The target is a PadR family transcriptional regulator from the Terrabacteria group, possibly a single domain of it.

Target sequence: MKGLTELLKGVLEGMILQKISNGETYGYEITKYLNDLGFDEIVEGTVYTILLRVEKKGLVEVEKKKICSRPS

Starting antibody Fv, with heavy (HC) and light (LC) chains each numbered sequentially: VH: EVQLVESGGGLVQPGRSLKLSCLASGSTIKNMVMKWIRQAPGKGLEWVASIRPDGDTPYYADTVKGRFTISRDNARNTLYLQMTSLRSEDTALYYCAADDFFTPPEDKEFWGPGTVVTVSS VL: EIVLTQSPTTMAASPGEKVTLNCLASSSVYSITWYQQKSGASPKLWIYGTSNLASGVPNRFSGSGSGTSYSLAISSMEAEDVATYYCLHDRFGRSITFGAGTKLELK

Modelled complex:
């Protein structure tokens, strides 16, 4: 099931990056956004793990919990 | 609610070592950004070090890099600061602080009362 | 690399006066955080994300700014507002920079 889990993480990563590209946000707003789209099982912990990964890759900037897109 | 209590401060001579501890209660620190922030007598706040939950990645201010080591023991719910090659400029009240990234941003920071480190001959 | 310069170093205000504290960043940032520290106490989160009041902060406080220039304002000074106020920039624990603080006193 590792391939399916990695595929889900990739889809969620893409959705989170798209949400952030539309403006500054917070982790709880991202979680609510995903839940409102039908991902009711996604909890803040899962979002947090993905945010750490994308921040480490340099795709977003985080300043005191505020998450912003990094310019290309 | 997380409660933080620092310990291990004291009077030490320059060049010596001291290890600070910060015991957390009320919730686990496993998923928090943990920080040491210091304040010299009559002076402002100065960041010392942080440790992030992703792989326990440490970050240091330039003034302490190479001399101080931040670490944590999640089983004991405790944050540490190992200080070596202490200088008089390291004299300060050392605060432990926690930032819970997953809670609403408005009030999810926690601070201890601090522990005093005095580096003097 | 980011340096935060707070001004004035000390300010005195009478009850009811408007107060403005300034924070200048050496290069552009996305947001600034403000702490309040009373004598003998640990700092408290006061304003985050430039303009959001932390829980329990009176509505007479406000934060504003963008780019390099930020401020904390009090619409009507009260005695309980006597404290030192620090601006800071926190890159998610990678680096944290504090201004030197502004000491606000009652005139």
């Amino acid at each position: 099931m590792k391939g399916l889990t990695e595929l889900l993480k990739g889809v969620l990563e893409g959705m989170i990056l798209q949400k952030i590209s539309n403006g500054e946000t917070y982790g709880y707003e991202i979680t609510k956004y995903l839940n409102d789209l039908g991902f009711d099982e996604i909890v803040e912990g899962t979002v947090y793990t993905i945010l750490l990964r994308v921040e480490k890759k340099g795709l977003v900037e985080v300043e005191k919990k505020k998450i912003c897109s990094r310019p290309s | 609610e997380v409660q933080l209590v620092e310990s291990g401060g004291g009077l030490v001579q320059p060049g010596r070592s001291l290890k600070l501890s910060c015991l957390a209660s009320g919730s686990t620190i496993k998923n928090m950004v943990m920080k040491w922030i210091r304040q010299a007598p009559g002076k402002g706040l100065e960041w010392v070090a942080s440790i992030r939950p992703d792989g326990d990645t440490p970050y240091y201010a330039d003034t302490v890099k190479g001399r101080f080591t931040i670490s944590r023991d999640n089983a004991r719910n405790t944050l540490y600061l190992q200080m070596t090659s202490l200088r008089s400029e390291d004299t300060a009240l050392y605060y432990c602080a926690a930032d819970d990234f997953f809670t609403p941003p408005e009030d999810k920071e926690f601070w201890g009362p601090g522990t005093v480190v005095t580096v003097s001959s | 690399e980011i340096v935060l310069t707070q001004s004035p170093t000390t300010m005195a205000a009478s009850p009811g006066e408007k107060v403005t504290l300034n924070c200048l960043a050496s290069s552009s940032v996305y947001s600034i955080t403000w702490y309040q520290q009373k004598s003998g106490a640990s700092p408290k989160l006061w304003i985050y994300g430039t303009s959001n009041l932390a829980s329990g902060v009176p509505n007479r406080f406000s934060g504003s700014g963008s780019g390099t220039s930020y401020s904390l304002a009090i619409s009507s000074m009260e005695a309980e507002d006597v404290a030192t106020y620090y601006c800071l920039h926190d890159r998610f624990g990678r680096s944290i920079t504090f201004g030197a603080g502004t000491k606000l006193e009652l005139k």

All complexes here are computed models, and the binding outcomes drawn from them are predictions, not measurements.

The first mutant carries LC D90P in CDR-L3. The starting design, which serves as the current lead, has no reliable placement on the target, so the aspartate has no assignable partner. The binder with this edit is a weaker predicted hit than the current lead. Its placement is also uncertain. Proline removes a charge and a backbone NH, but neither loss can be tied to the result.

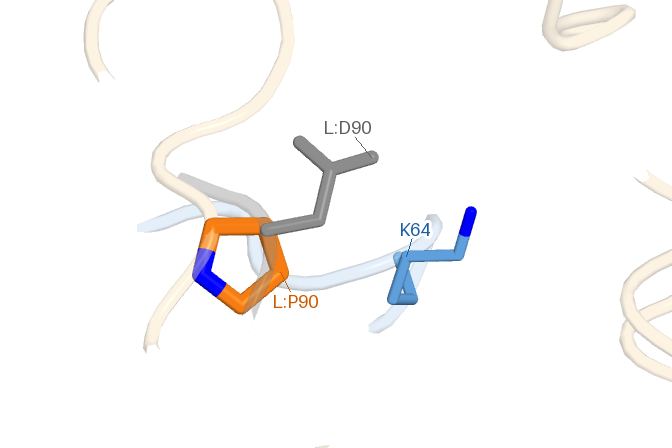
LC D90P is shown with target K64, with the old side chain gray, the new one orange and the target blue. In every panel, a dashed line is a polar contact in that particular model; a bond that most other predictions lack is treated as absent in the text.

HC R52F in CDR-H2 is paired with LC D90M, replacing two charged residues of unknown contacts with hydrophobic ones. The pair leaves the modelled hold on the target looser than the current lead's. No dependable pose emerges, and the effects of the two edits cannot be separated.

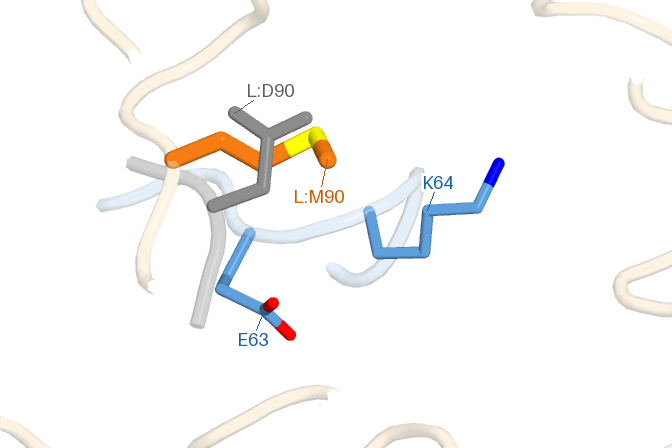
LC D90M is shown with target E63 and K64.

LC D90S exchanges the same aspartate for a small, neutral, polar residue. Given this edit, binding is expected to diminish. The complex remains poorly defined, although the shared outcome of serine and proline suggests that the aspartate itself is useful.

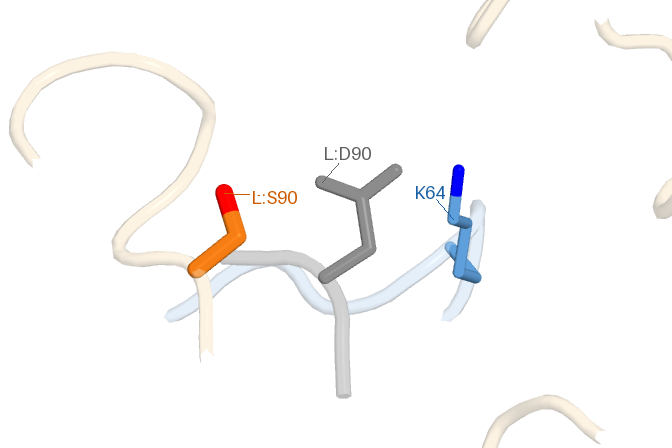
LC D90S is shown with target K64.

LC F92S removes an aromatic ring from CDR-L3, where its partners are undetermined. This binder is predicted to bind more weakly than the current lead. Lost hydrophobic surface is a possible cause, but there is no trustworthy pose to support it.

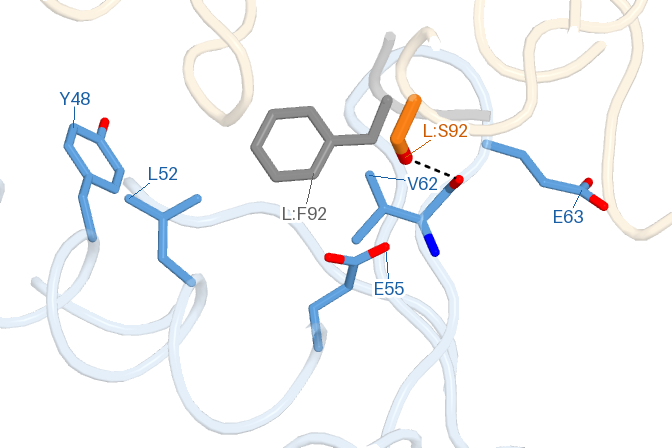
LC F92S is shown with target Y48, L52, E55, V62 and E63.

HC D99N converts a CDR-H3 carboxylate, also without assigned contacts, to an amide. Checked in silico, it looks like a downgrade. The pose stays unresolved. Because asparagine is close to aspartate in size and shape, the negative charge may be what matters.

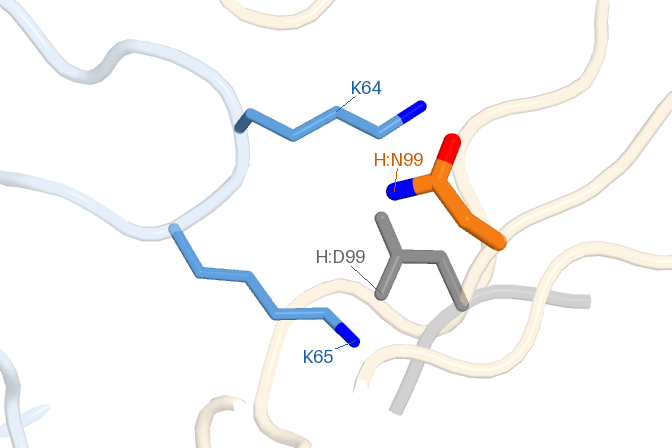
HC D99N is shown with target K64 and K65.

HC F101E puts an acid in place of a CDR-H3 phenylalanine whose contacts cannot be read. The resulting binder is computed to be a weaker hit than the current lead. It has no settled placement either, so a need for nonpolar packing here is only a conjecture.

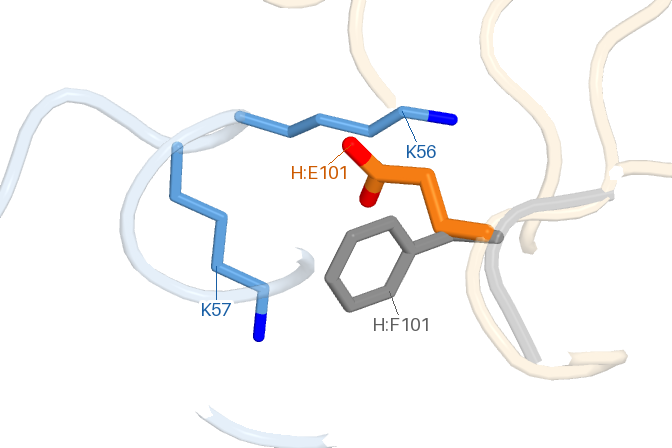
HC F101E is shown with target K56 and K57, with the old binder laid onto the new pose.

HC R52Y and LC D90I place an aromatic and a branched residue at two charged sites with no established partners. Together they leave the predicted grip looser than the current lead's. No firm contacts explain this. Each mutant lacking LC D90 has fallen behind, though the HC edit may contribute here.

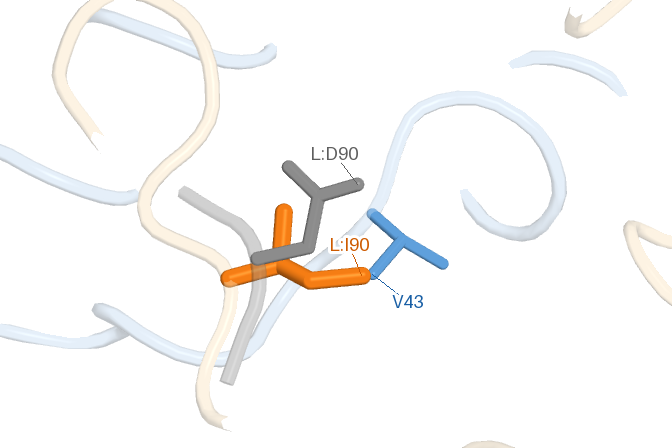
LC D90I is shown with target V43, with the old binder superposed on the new pose.

LC R94W replaces a CDR-L3 arginine of undefined contacts with a bulky indole. With this edit, the expected binding is diminished. The positive charge may be useful, but the modelled complex is too uncertain to say, and the starting design remains the current lead.

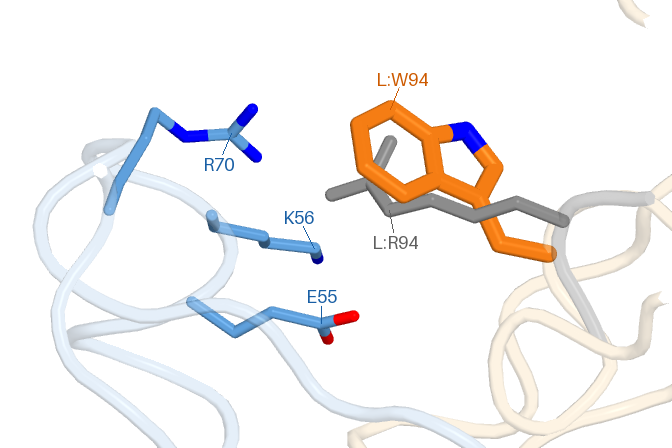
LC R94W is shown with target E55, K56 and R70.

HC T103G and HC P104K alter adjacent CDR-H3 residues, neither of which has a known partner. This binder is predicted to bind more strongly and becomes the current lead, carrying both edits forward. A defined pose now appears, in which HC K104 rests against target Y28 and HC G103 grazes target Y28 and K65. Removing a branched side chain and a rigid proline may let the loop settle onto the target, but neither edit can be credited alone.

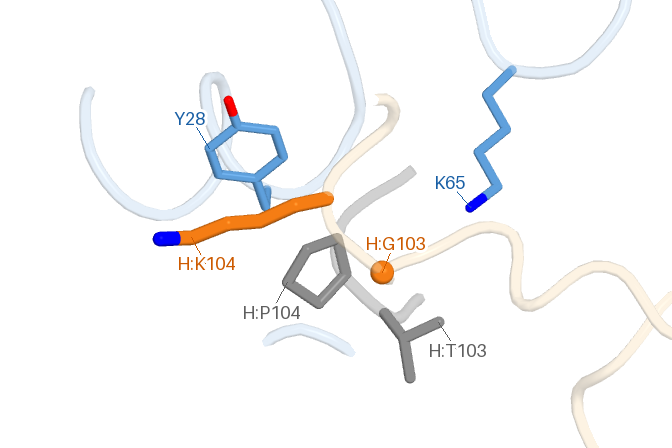
HC T103G and HC P104K are shown with target Y28 and K65.

HC E109D shortens a CDR-H3 acid that forms a salt bridge with target K64. In silico it looks like a large upgrade, and it is kept in the current lead. The aspartate retains the bridge, while LC D90 loses its own to the same lysine. HC F101 gains packing against target G27 and V62, as does LC S31 against target K66. The shorter side chain plausibly draws the binder closer, so that neighbouring loops fit better around the same charge pair.

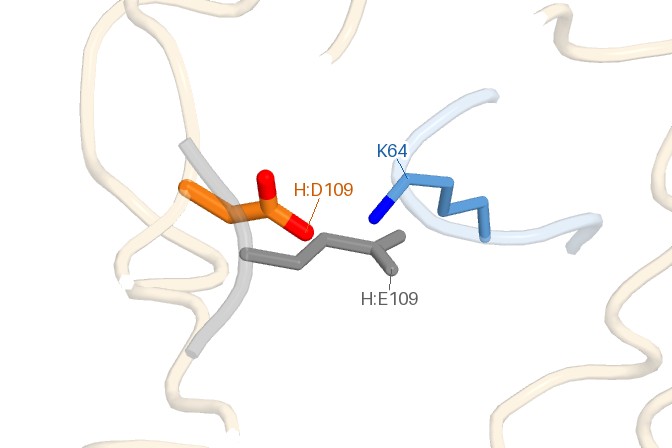
HC E109D is shown with target K64.

LC G49E in CDR-L2 comes with LC R91K in CDR-L3. The glycine only brushes target Y26 and K66, and the arginine is similarly marginal at target E61 and V62. The binder is predicted to be a comparable hit to the current lead, and neither edit is kept. LC E49 hydrogen-bonds to target Y26 and lies against Y26 and K66, while LC K91 skims target V62. HC N31 gains a hydrogen bond to target E44, and HC R52 a salt bridge to target E55. These gains may be offset as HC D100 nears the like-charged target E44, and as HC D99, HC F101 and LC Y30 lose packing with target K65, G27 and P71, respectively.

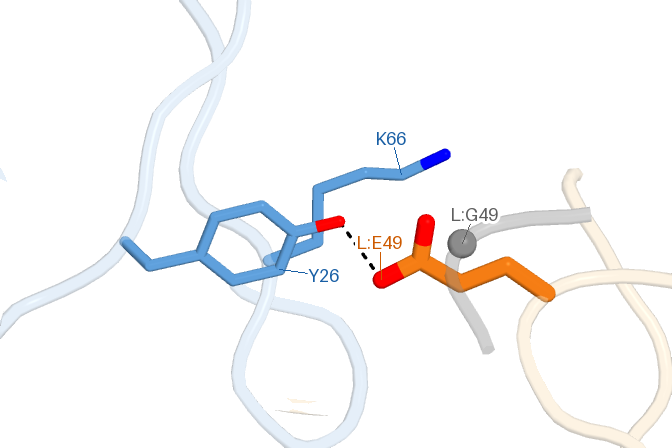
LC G49E is shown with target Y26 and K66.

HC G103M and LC R94P replace the glycine lying lightly against target Y28 and K65 and the arginine that now forms a salt bridge with target E55. They leave the computed hold far looser than the current lead's. The binder no longer has a reliable pose. Methionine may crowd the target or restrict CDR-H3, while proline cannot make the bridge and may distort CDR-L3. Either edit, or both, could be responsible.

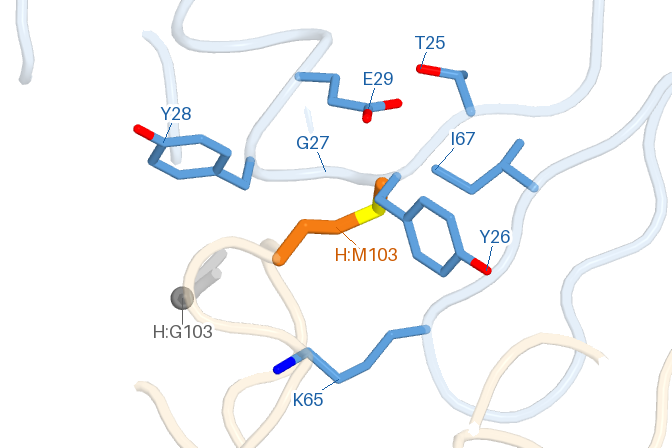
HC G103M is laid onto the earlier design's pose, with target residues including Y26, G27, Y28, K65 and I67.

LC F92Y adds a hydroxyl to a ring nestled among target Y48, L52, E55 and V62, at a residue that also shares a backbone hydrogen bond with V62. Given this edit, binding is expected to be greatly diminished. The tyrosine still meets target Y48 and V62 but loses L52, E55 and the backbone bond. LC Y30 also leaves target P71, although HC R52 gains a salt bridge to target E55. The site probably has little room for a hydroxyl. Taken with the serine result, this suggests a close fit to phenylalanine.

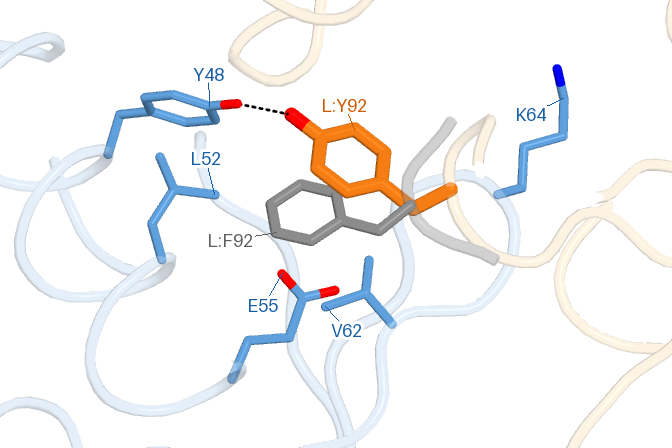
LC F92Y is shown with target Y48, L52, E55, V62 and K64.

LC I96V trims a CDR-L3 residue that makes no persistent contact with the target. This binder is modelled as binding more strongly and takes over as the current lead. The valine makes no lasting contact either, but LC L88 now meets target K64, and HC D100 moves near the like-charged target E44. The benefit is presumably indirect, perhaps arising from repacking within the binder.

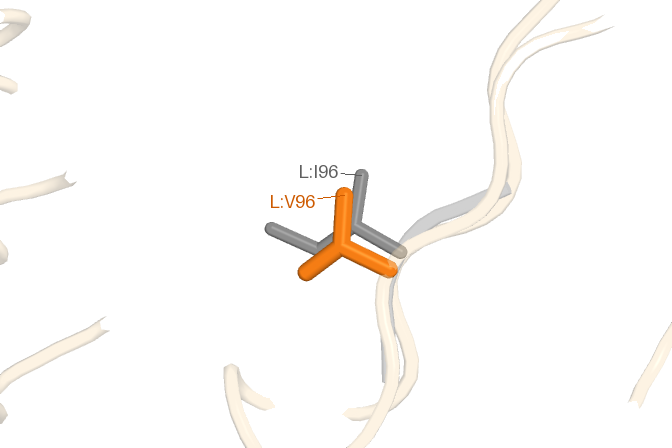
LC I96V is shown, with no target residue close enough to draw.

LC S95N changes the neighbouring serine, which likewise has no regular partner on the target. Checked computationally, it looks like a wash and is not retained. The asparagine forms no stable contact, consistent with a position that accepts either small polar residue.

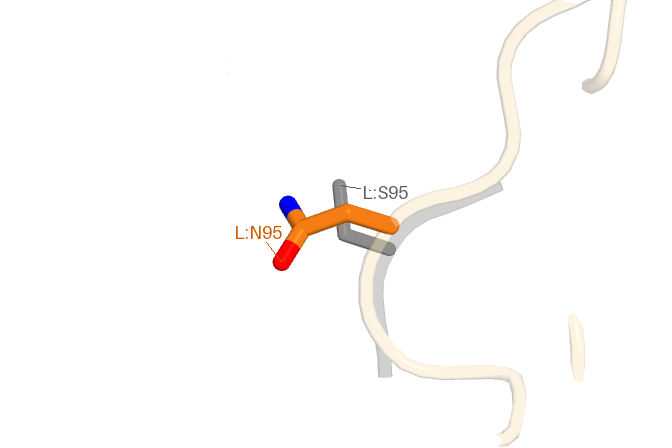
LC S95N is shown, with no target residue in drawing range.

HC P53L replaces a CDR-H2 proline that sits against target Y48. The binder is a comparable predicted hit to the current lead, so proline stays. Leucine also reaches target Y48, suggesting that either nonpolar residue serves. HC D100 moves away from target E44 while HC F101 loses target I67, and these changes may cancel.

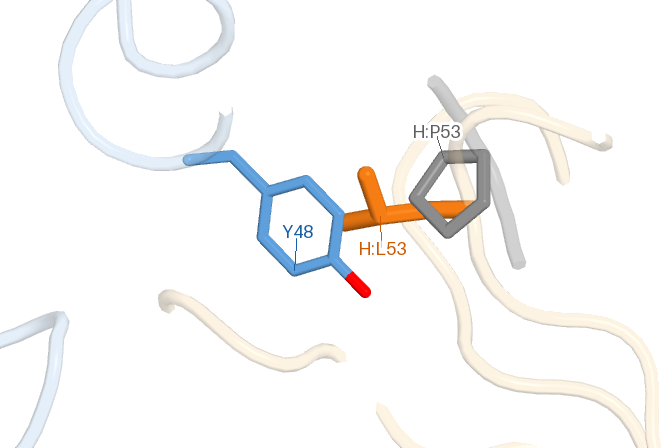
HC P53L is shown with target Y48.

LC S31Y enlarges a CDR-L1 serine that touches target K66 and makes side-chain and backbone hydrogen bonds to target E63. The edit leaves the predicted hold much looser than the current lead's. Tyrosine keeps those interactions, packs against target E24 and E63, and hydrogen-bonds to E24, while HC R52 bridges to target E55. However, HC D54 loses its packing with target Y48, as does LC Y35 with target K64. The large ring may shift the binder, gaining local contacts at the expense of the overall fit.

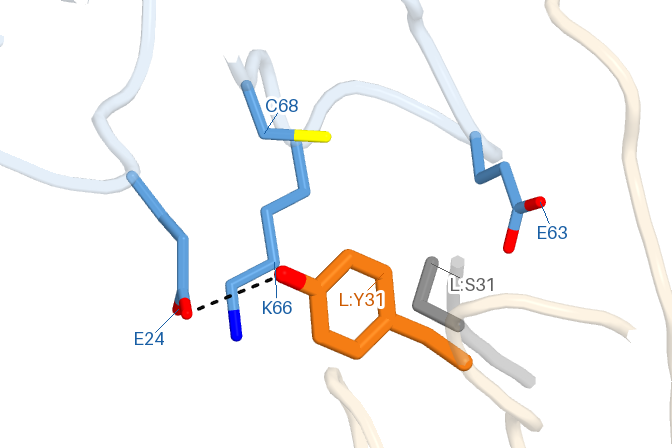
LC S31Y is shown with target E24, E63, K66 and C68.

HC F102V shrinks a CDR-H3 residue that covers target G27, E44, V47 and Y48. With valine here, the expected binding falls far below the current lead's. Contact with target V47 disappears, and HC D54 parts from target Y48. Backbone hydrogen bonds form from HC V102 to target Y28 and from HC K104 to target K65, HC R52 bridges to target E55, and HC D100 withdraws from target E44. These apparently cannot make up for the lost ring, and the approach of LC R91 to the like-charged target R70 may add to the cost.

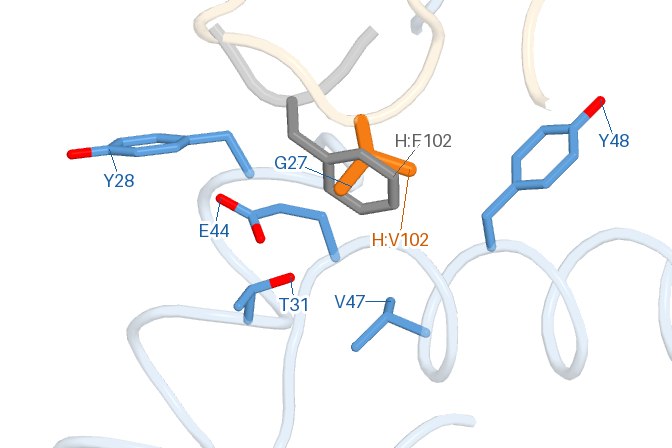
HC F102V is shown with target G27, Y28, T31, E44, V47 and Y48.

The best design overall carries HC T103G, HC P104K, HC E109D and LC I96V. Its interface is confidently modelled, and it is predicted to bind far better than the starting design.

Final sequence: VH: EVQLVESGGGLVQPGRSLKLSCLASGSTIKNMVMKWIRQAPGKGLEWVASIRPDGDTPYYADTVKGRFTISRDNARNTLYLQMTSLRSEDTALYYCAADDFFGKPEDKDFWGPGTVVTVSS VL: EIVLTQSPTTMAASPGEKVTLNCLASSSVYSITWYQQKSGASPKLWIYGTSNLASGVPNRFSGSGSGTSYSLAISSMEAEDVATYYCLHDRFGRSVTFGAGTKLELK

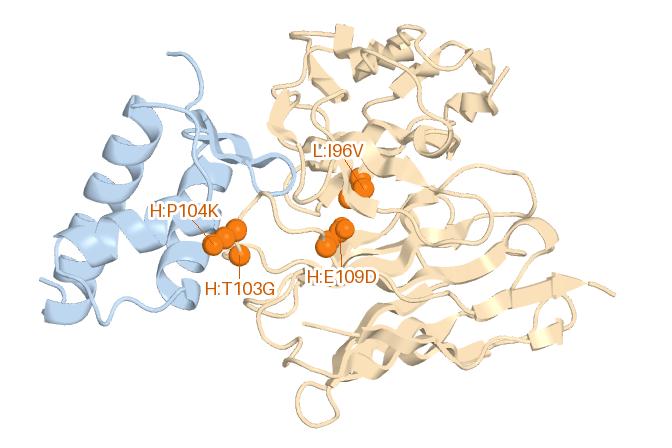
The whole final complex is shown with the target pale blue, the binder pale orange and the side chains that differ from the start as orange spheres.

The predictions favor a binder that combines hydrophobic packing around target Y48 with polar recognition of the stretch from target V62 to K66. Phenylalanines at HC 101, HC 102 and LC 92 all meet target Y48 and between them cover target G27, V47, L51, L52 and V62. Proline or leucine at HC 53 borders this patch. Aspartates at HC 99 and HC 109 pair with target K64, the former also with K65, and at HC 109 the shorter acid is strongly preferred. LC D90 binds the backbone of target K64, with LC Y35 and LC L88 packed alongside. LC Y30, a small polar LC S31 and LC H89 hydrogen-bond to target E63, and LC R94 supplies a positive partner for target E55.

The models also favor the HC G103 and K104 pair beside target Y28, and valine over isoleucine at LC 96. They argue against shrinking the three phenylalanines or making them more polar, removing the acids at HC 99 or LC 90, placing a bulky ring at LC 31, or combining HC M103 with LC P94. Extra polar contacts are a poor guide on their own, since none of the mutants that gain the bridge from HC R52 to target E55 improves predicted binding.